Side-chain swaps in a minibinder against a cyanobacterial SlmA-like protein

The target was a tetracycline repressor SlmA-like C-terminal domain-containing protein from Cyanophyceae.

Target sequence: MVRLSWTGTPLEIAIPELIRAVIAAHAINPRLHQVLNEEIPRSERLQQMQQAEERIAGLLRAYLERWNSRIHPSNLEMTVFILGRTVESLCHSAVIEHPDFVIDSQFEQEVSNLLLSYLVGKPLLNADLKP

Starting binder sequence: GSEKILEIFKKIEKAFDEAEELYEKIEELGKLSLRGFFAYFYALKLFVSADKYKEIKKDSEDNEETEEILEEVLESVEKIRKILQEELEEVEEE

The predicted pose of the binder on its target:
Amino acid sequence: MVRLSWTGTPLEIAIPELIRAVIAAHAINPRLHQVLNEEIPRSERLQQMQQAEERIAGLLRAYLERWNSRIHPSNLEMTVFILGRTVESLCHSAVIEHPDFVIDSQFEQEVSNLLLSYLVGKPLLNADLKP
Amino acid sequence: GSEKILEIFKKIEKAFDEAEELYEKIEELGKLSLRGFFAYFYALKLFVSADKYKEIKKDSEDNEETEEILEEVLESVEKIRKILQEELEEVEEE
């Protein structure tokens, strides 16, 4: 179990656990993602949703700051946005288009490797070009 | 009828409130996990989405479909409550 006070946990453990947690949440009832409008209008609970979103974004930012020497992206605000949207989009699309992926450990592994490669891998754009 | 839709929605709200209480207890212990957090966040999304869904469908003549969807939401929120209950029990054993 990886706790939200997770900043001491290495990337190779923390990222897969994050992916596992997001996938498990989406897998509870995939049909509901097709039927319910997930873009939330005014609700008395809107502030609670915003607070929860801000909390995980802040925790992820603190995590990346702790592991800054191992990651290549320098703009952490943008990096947190990219990570969150990538995971949510892949999980949401999987529950709609490929629900078999949400129970397949290979999907979990592939998404984890995607994020780890992004964070730890060399940037190919703006790389120092030599003749 | 519309009374049954509101009855199911009240059950959803009760189930969500129970899940939120468990979530808050785990958080007070400082032991909330990633799994527990995303389970709670999904329960919150389900509750808010169900509230909107029932309002959109209140003038619909197909109450049976609406009742079925709300029952699925209830079942899902109850599964999330169980997940949070298990996490609370696990962290209290530590």

All structures and effects on binding described here were computed with a model, and none was measured.

The first trial swapped Y23W in the binder's first helix, and predicted binding was stronger. The tyrosine had formed a hydrogen bond with target R55, whereas the tryptophan only grazed that arginine. Elsewhere, binder L32 came to rest against target W6, and binder K45 against target H33. The hydrogen bond was evidently dispensable, and a less polar ring may have been a better neighbour for the long arginine side chain. This design became the current lead.

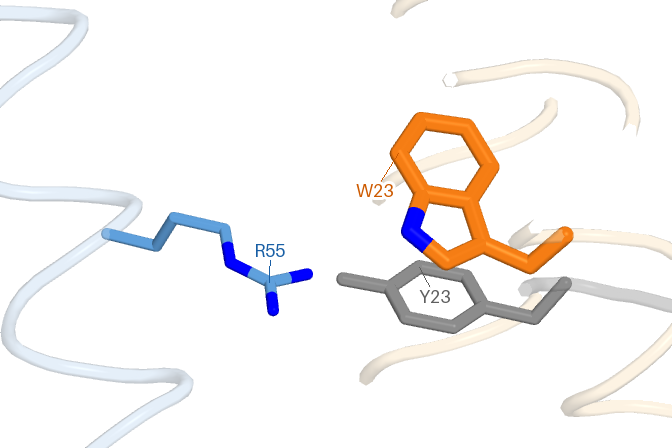
Y23W beside target R55, with the old side chain in gray, the new one in orange and target residues in blue. Here and below, any dashes link polar atoms that lie close in one sampled model; a bond that most other predictions lack is treated as absent in the text.

In trial 2, K45S in the binder's second helix left predicted affinity about the same. The lysine had lain against target H33 and M49, and the much shorter serine reached only M49. Neither the length nor the charge of the lysine seemed essential here. The current lead kept K45.

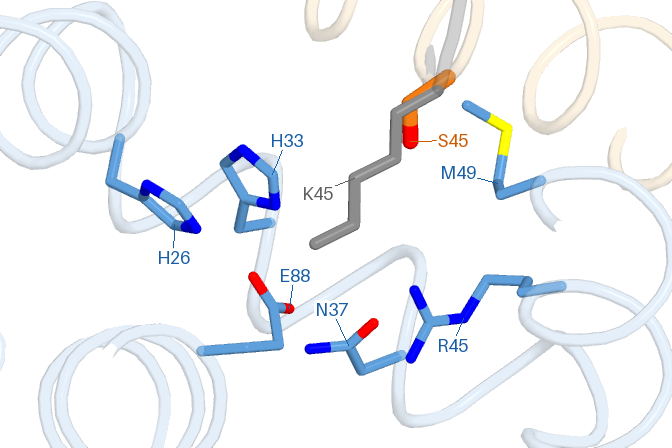
K45S with target H26, H33, N37, R45, M49 and E88.

Trial 3 combined L34F and E87N, with little effect on predicted binding. In the second helix, phenylalanine retained the leucine's contacts with target W6, E17 and L18 and extended to L60. Position 87, in the third helix, had no lasting contact with the target in either form, and binder K45 lost touch with target H33. The largely hydrophobic site appeared to have room for a ring, but the pair brought no advantage and was not kept.

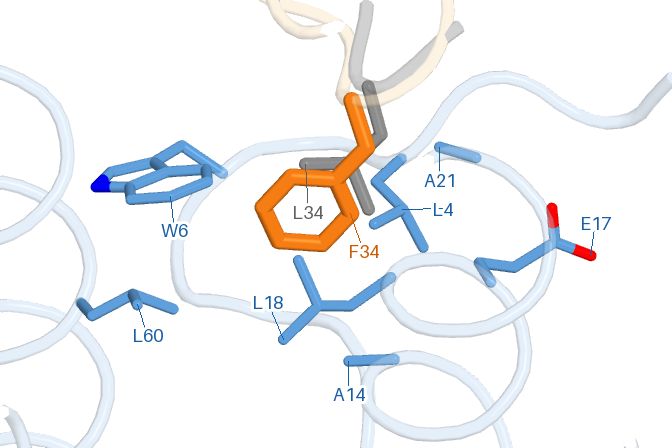
L34F among target L4, W6, A14, E17, L18, A21 and L60.

The swap S76N, in trial 4, was predicted to impair binding. Serine and asparagine alike only brushed target I28, N29 and L32 from the third helix. Binder E20 gained a hydrogen bond to target Q48, but binder F41 lost target M49 and binder I69 lost target V35. The bulkier amide may have nudged the helices out of place, although its own contacts did not show this. Serine stayed.

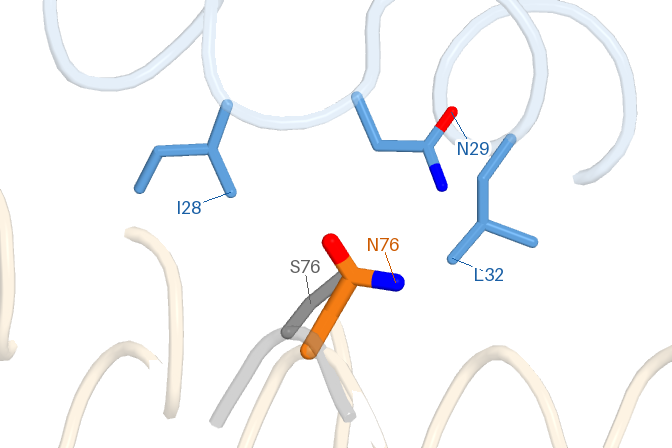
S76N near target I28, N29 and L32.

Trial 5 introduced V48E in the second helix, and predicted affinity hardly moved. The valine had rested on target Q48 and M49, while the glutamate found no stable partner. Contacts of binder L34 with target E17 and of binder I69 with target V35 also lapsed. A charge is usually costly to bury, so this tolerance suggested a position with access to solvent. The current lead was unchanged.

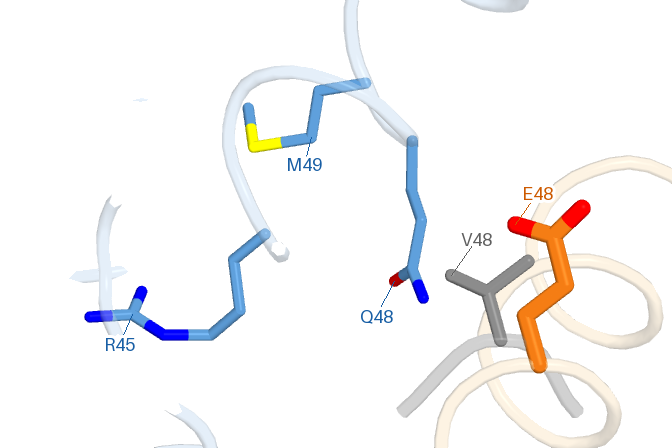
V48E with target R45, Q48 and M49.

Reversing the charge at the binder's C-terminus with E94R, in trial 6, made no appreciable difference to predicted binding. The glutamate had formed a salt bridge with target R3, and the arginine made no persistent contact. Ion pairs at a flexible chain end compete with water and often contribute little, which may have been the case here. The swap was set aside.

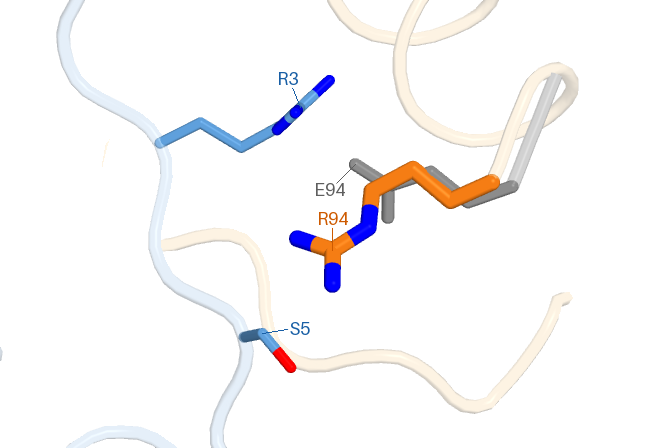
E94R near target R3 and S5, with the old binder laid onto the new pose.

With I83V in trial 7, predicted affinity decreased. The isoleucine, in the third helix, had just reached target I28, and valine, one carbon shorter, no longer did so reliably. Binder K45 also parted from target H33, but that had happened in trials 3 and 6 without penalty. So light a touch on I28 hardly explained the result, and the isoleucine may also have supported the binder's own fold. It was retained.

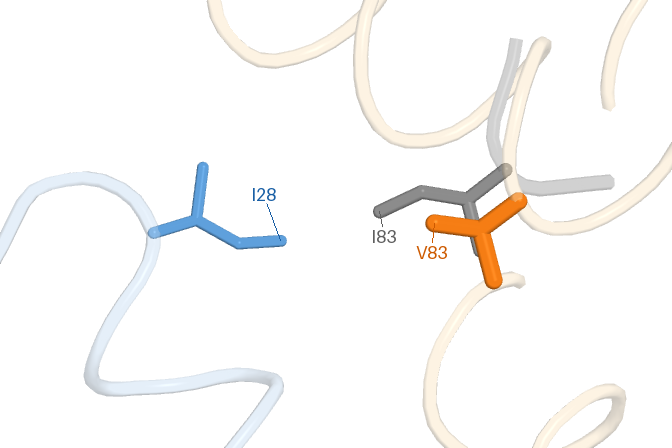
I83V next to target I28.

Trial 8 returned to position 23 with W23F, which was predicted to improve binding. Like tryptophan, phenylalanine made only glancing contact with target R55. Binder L32 lost target W6, and binder Y42 and K45 both lost target H33, so the contacts offered no clear reason for the gain. The order of preference, phenylalanine over tryptophan over tyrosine, was consistent with a site that suits a ring without polar groups. The F23 design became the current lead.

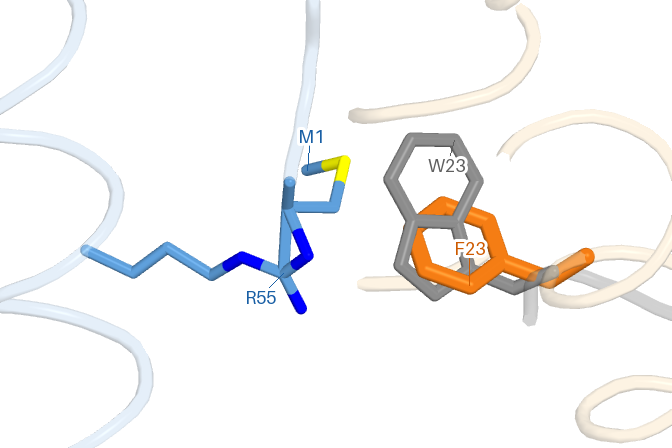
W23F with target M1 and R55.

In trial 9, Y42F made predicted binding much weaker. This second-helix tyrosine had lain against target A25 and I28. Phenylalanine kept both and added H33, while binder F41 lost target M49. The swap removed only a hydroxyl, which in the starting design had hydrogen-bonded to target H33. That bond was not evident in the current lead, so the explanation is uncertain, but the ring probably needed a polar tip beside the histidine. Y42 remained.

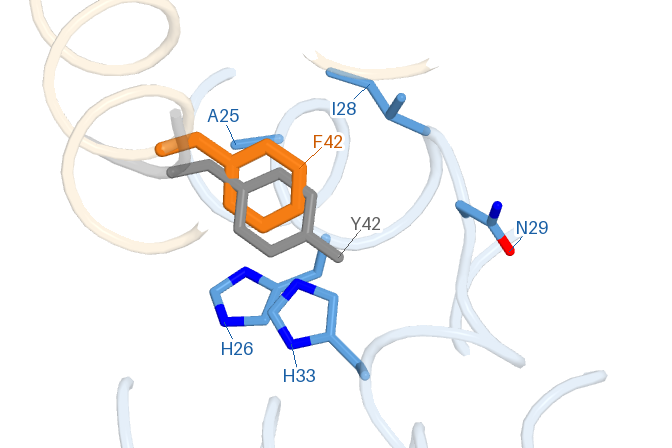
Y42F among target A25, H26, I28, N29 and H33.

Trial 10 paired E65R with E72M in the third helix, and predicted affinity increased. E65 had lacked a steady partner, whereas the arginine formed a salt bridge with target E39. E72 had made a hydrogen bond to target N29 and a salt bridge with R31 while touching L32. Methionine gave up the polar bonds and lay along target R31 and L32, where a flexible nonpolar chain could cover the leucine and the arginine's hydrocarbon stem.

The second helix adjusted too. Binder Y42 regained its hydrogen bond to target H33 and traded I28 for H26, while binder F41 traded target M49 and I56 for R55. Neither swap was tested alone, so the gain could not be divided between them. Both passed into the current lead.

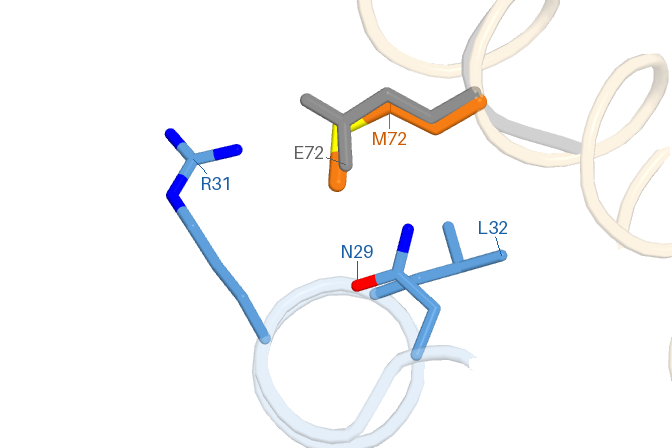
E72M against target N29, R31 and L32.

The binder carrying F41Y and L46F, in trial 11, was less likely to bind, by the model. F41 had sat on target A52 and R55. Tyrosine left R55, contacted M49, A52, E53 and I56, and hydrogen-bonded to E53. At binder position 46, phenylalanine added target H33 and L36 to the leucine's contact with L32. Meanwhile binder Y42 switched its hydrogen bond from target H33 to E88, and binder Y53 lost target L36. The enlarged side chains may have displaced useful neighbours, and the pair was dropped.

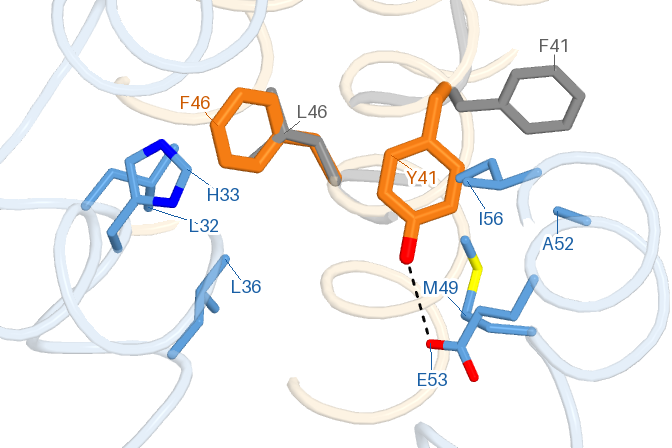
F41Y and L46F with target L32, H33, L36, M49, A52, E53 and I56.

Trial 12 brought together L34W and F37E, and predicted binding was essentially level with the current lead. Tryptophan kept target W6, E17 and L18 and spread onto L4, L59 and L60. One turn along the second helix, F37 had covered target I56 and L59. Glutamate lost I56 but touched L4 and L59 and formed a salt bridge with R55. The larger residue may have filled space vacated by its neighbour. Neither swap was adopted.

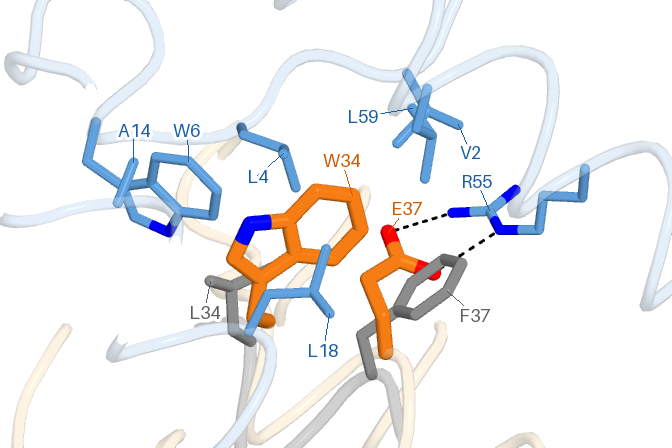
L34W and F37E with target V2, L4, W6, A14, L18, R55 and L59.

On its own, in trial 13, L34W lowered predicted affinity. The tryptophan retained target E17 and L18, reached V2, L4 and L60, and made a backbone hydrogen bond with V2, but it lost W6 and did not reach L59. Binder F41 shifted off target R55, and binder Y42 lost its hydrogen bond to target H33. With F37 still present, the indole may have been too large to settle as it had in the previous trial. Leucine was kept.

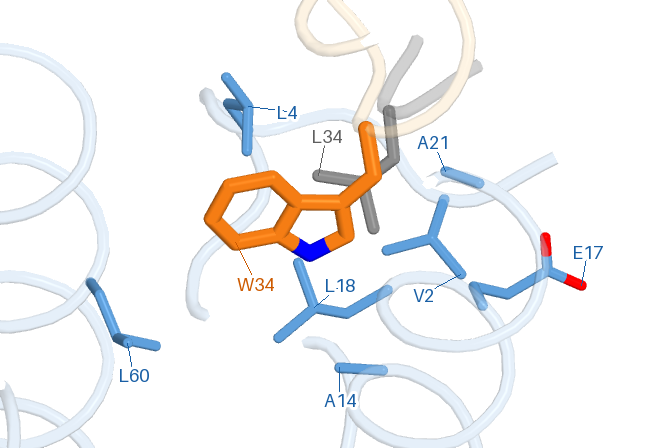
L34W among target V2, L4, A14, E17, L18, A21 and L60.

Trial 14 tested F38L, and predicted binding was far weaker. From the second helix, the phenylalanine had spanned a hydrophobic pocket lined by target L18, A21, V22, I56 and L59. Leucine reached only A21 and V22, and again binder F41 left target R55 and binder Y42 lost its bond to target H33. Hydrophobic character alone was apparently insufficient without the size and shape to fill the pocket. The current lead retained F38.

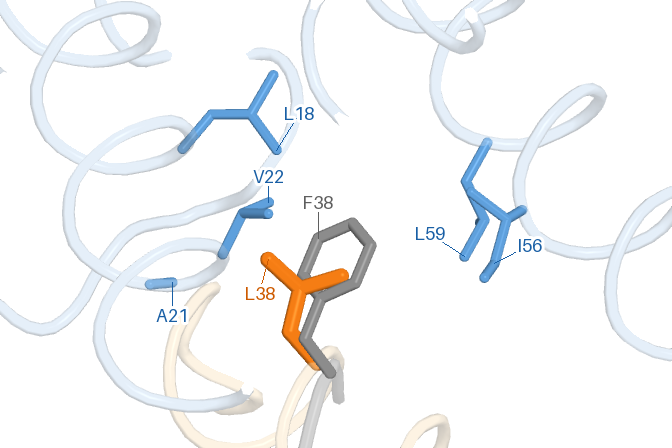
F38L with target L18, A21, V22, I56 and L59.

Together, F37E and F41Y were predicted to impair binding in trial 15. The glutamate paired with target R55 and stayed on L59, but lost I56. The tyrosine left R55 for target M49, A52 and E53, hydrogen-bonding to E53. The new polar bonds may not have repaid the cost of stripping water from these groups at a formerly nonpolar part of the binder's face. The pair was not carried forward.

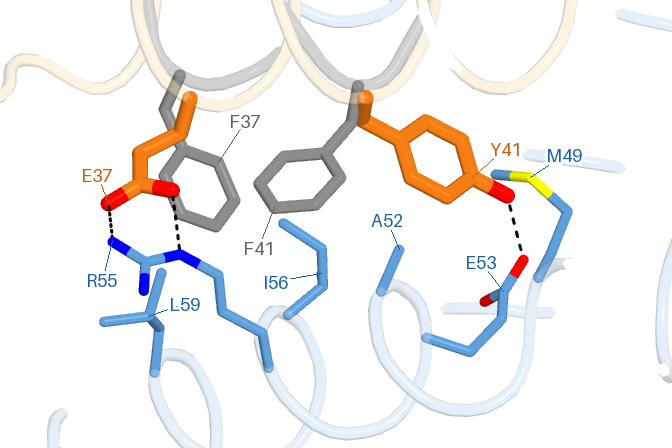
F41Y and F37E with target M49, A52, E53, R55, I56 and L59.

Trial 16 isolated F41Y, and predicted affinity fell sharply. The ring again left target R55 and lay against M49, A52, E53 and I56, this time with no hydrogen bond to E53. Binder Y42 also lost target H26. A partly buried hydroxyl without a partner is costly, which could explain why the penalty exceeded those of trials 11 and 15, where the bond had formed. Phenylalanine stayed at position 41.

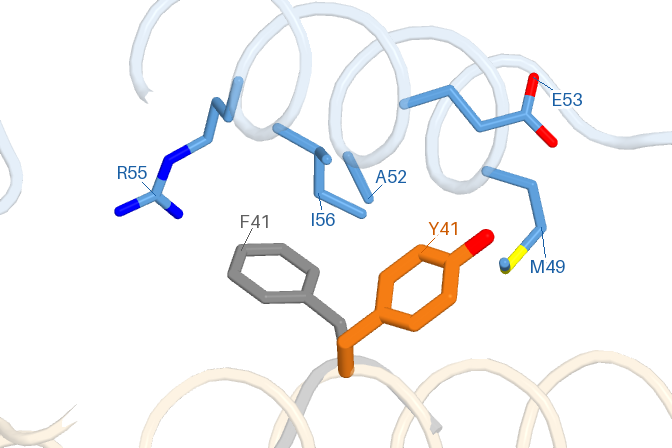
F41Y among target M49, A52, E53, R55 and I56.

In trial 17, F38Y left the binder less likely to bind, by the model. Tyrosine held target A21 and V22 and gained A25, but gave up L18, I56 and L59. The hydrogen bond from binder Y42 to target H33 disappeared as well. The hydroxyl probably turned the ring away from the nonpolar pocket, though the penalty was smaller than with leucine, which lost the same pocket residues. The swap was rejected.

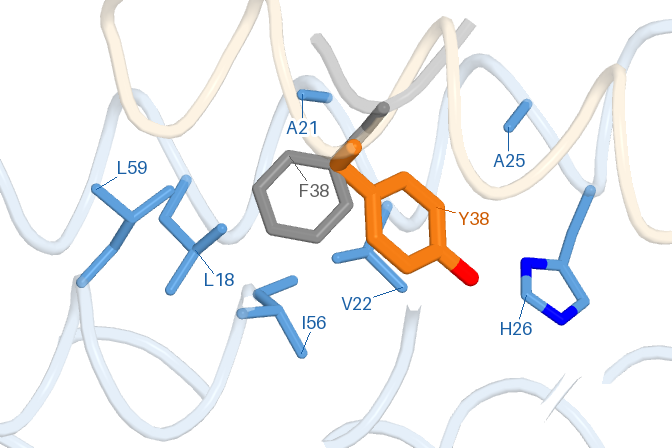
F38Y with target L18, A21, V22, A25, H26, I56 and L59.

Predicted binding was weaker with F37E alone, in trial 18. The glutamate once more bridged to target R55 and touched L59 while losing I56. Binder F41 moved off target R55, and binder Y42 lost its bond to target H33. The salt bridge seemed a poor exchange for aromatic cover of the hydrophobic patch, so F37 was kept. L34W and F37E were thus each unfavourable alone yet neutral together, as might happen if one relieved crowding by the other.

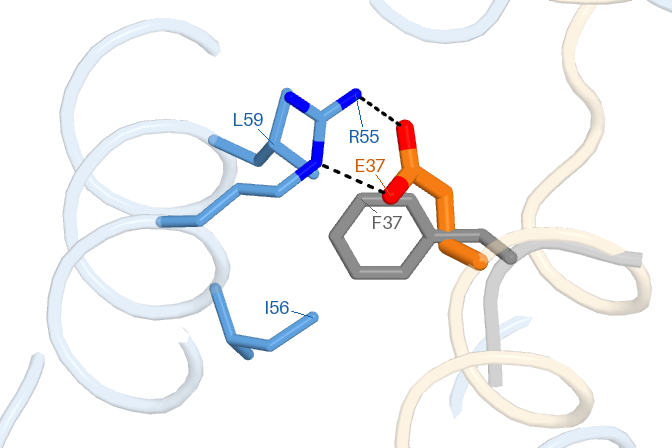
F37E beside target R55, I56 and L59.

The best design overall was that of trial 10, which differed from the start by Y23F, E65R and E72M. Its predicted binding was far stronger than that of the starting binder, and its interface was modelled with confidence.

Final binder sequence: GSEKILEIFKKIEKAFDEAEELFEKIEELGKLSLRGFFAYFYALKLFVSADKYKEIKKDSEDNERTEEILEMVLESVEKIRKILQEELEEVEEE

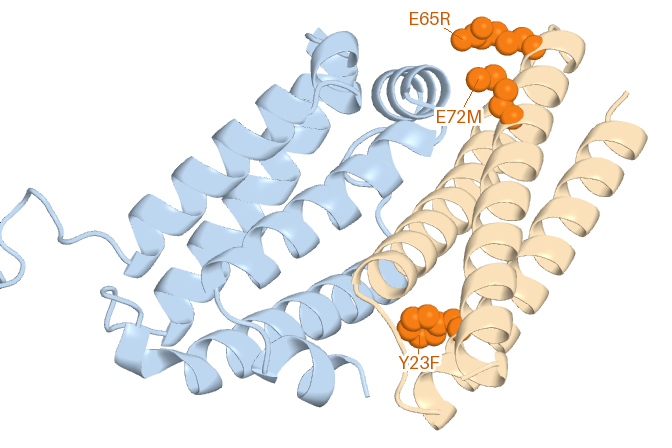
The final complex, with the target in pale blue, the binder in pale orange and the side chains that differ from the start as orange spheres.

For this target, the predictions favor a binder whose second helix presents closely fitted hydrophobic side chains. Phenylalanine is preferred at 38, in the pocket of target L18, A21, V22, I56 and L59, at 37, over target I56 and L59, and at 41, against target A52 and R55. Position 42 calls for tyrosine, whose hydroxyl can reach target H33, and leucine suffices at 34, beside target W6, E17 and L18. Around this core, the model favors phenylalanine at 23 next to target R55, serine at 76, isoleucine at 83, and the combination of arginine at 65 facing target E39 with methionine at 72 on target R31 and L32.

The predictions argue against adding a hydroxyl at 38 or 41, removing it at 42, shrinking 38 or 83, enlarging 76 to asparagine, or introducing tryptophan at 34 or glutamate at 37 singly. Binder positions 45, 48 and 94 tolerated the swaps tried. In these models, the fit and polarity of the central side chains mattered more than the sheer breadth of their contacts.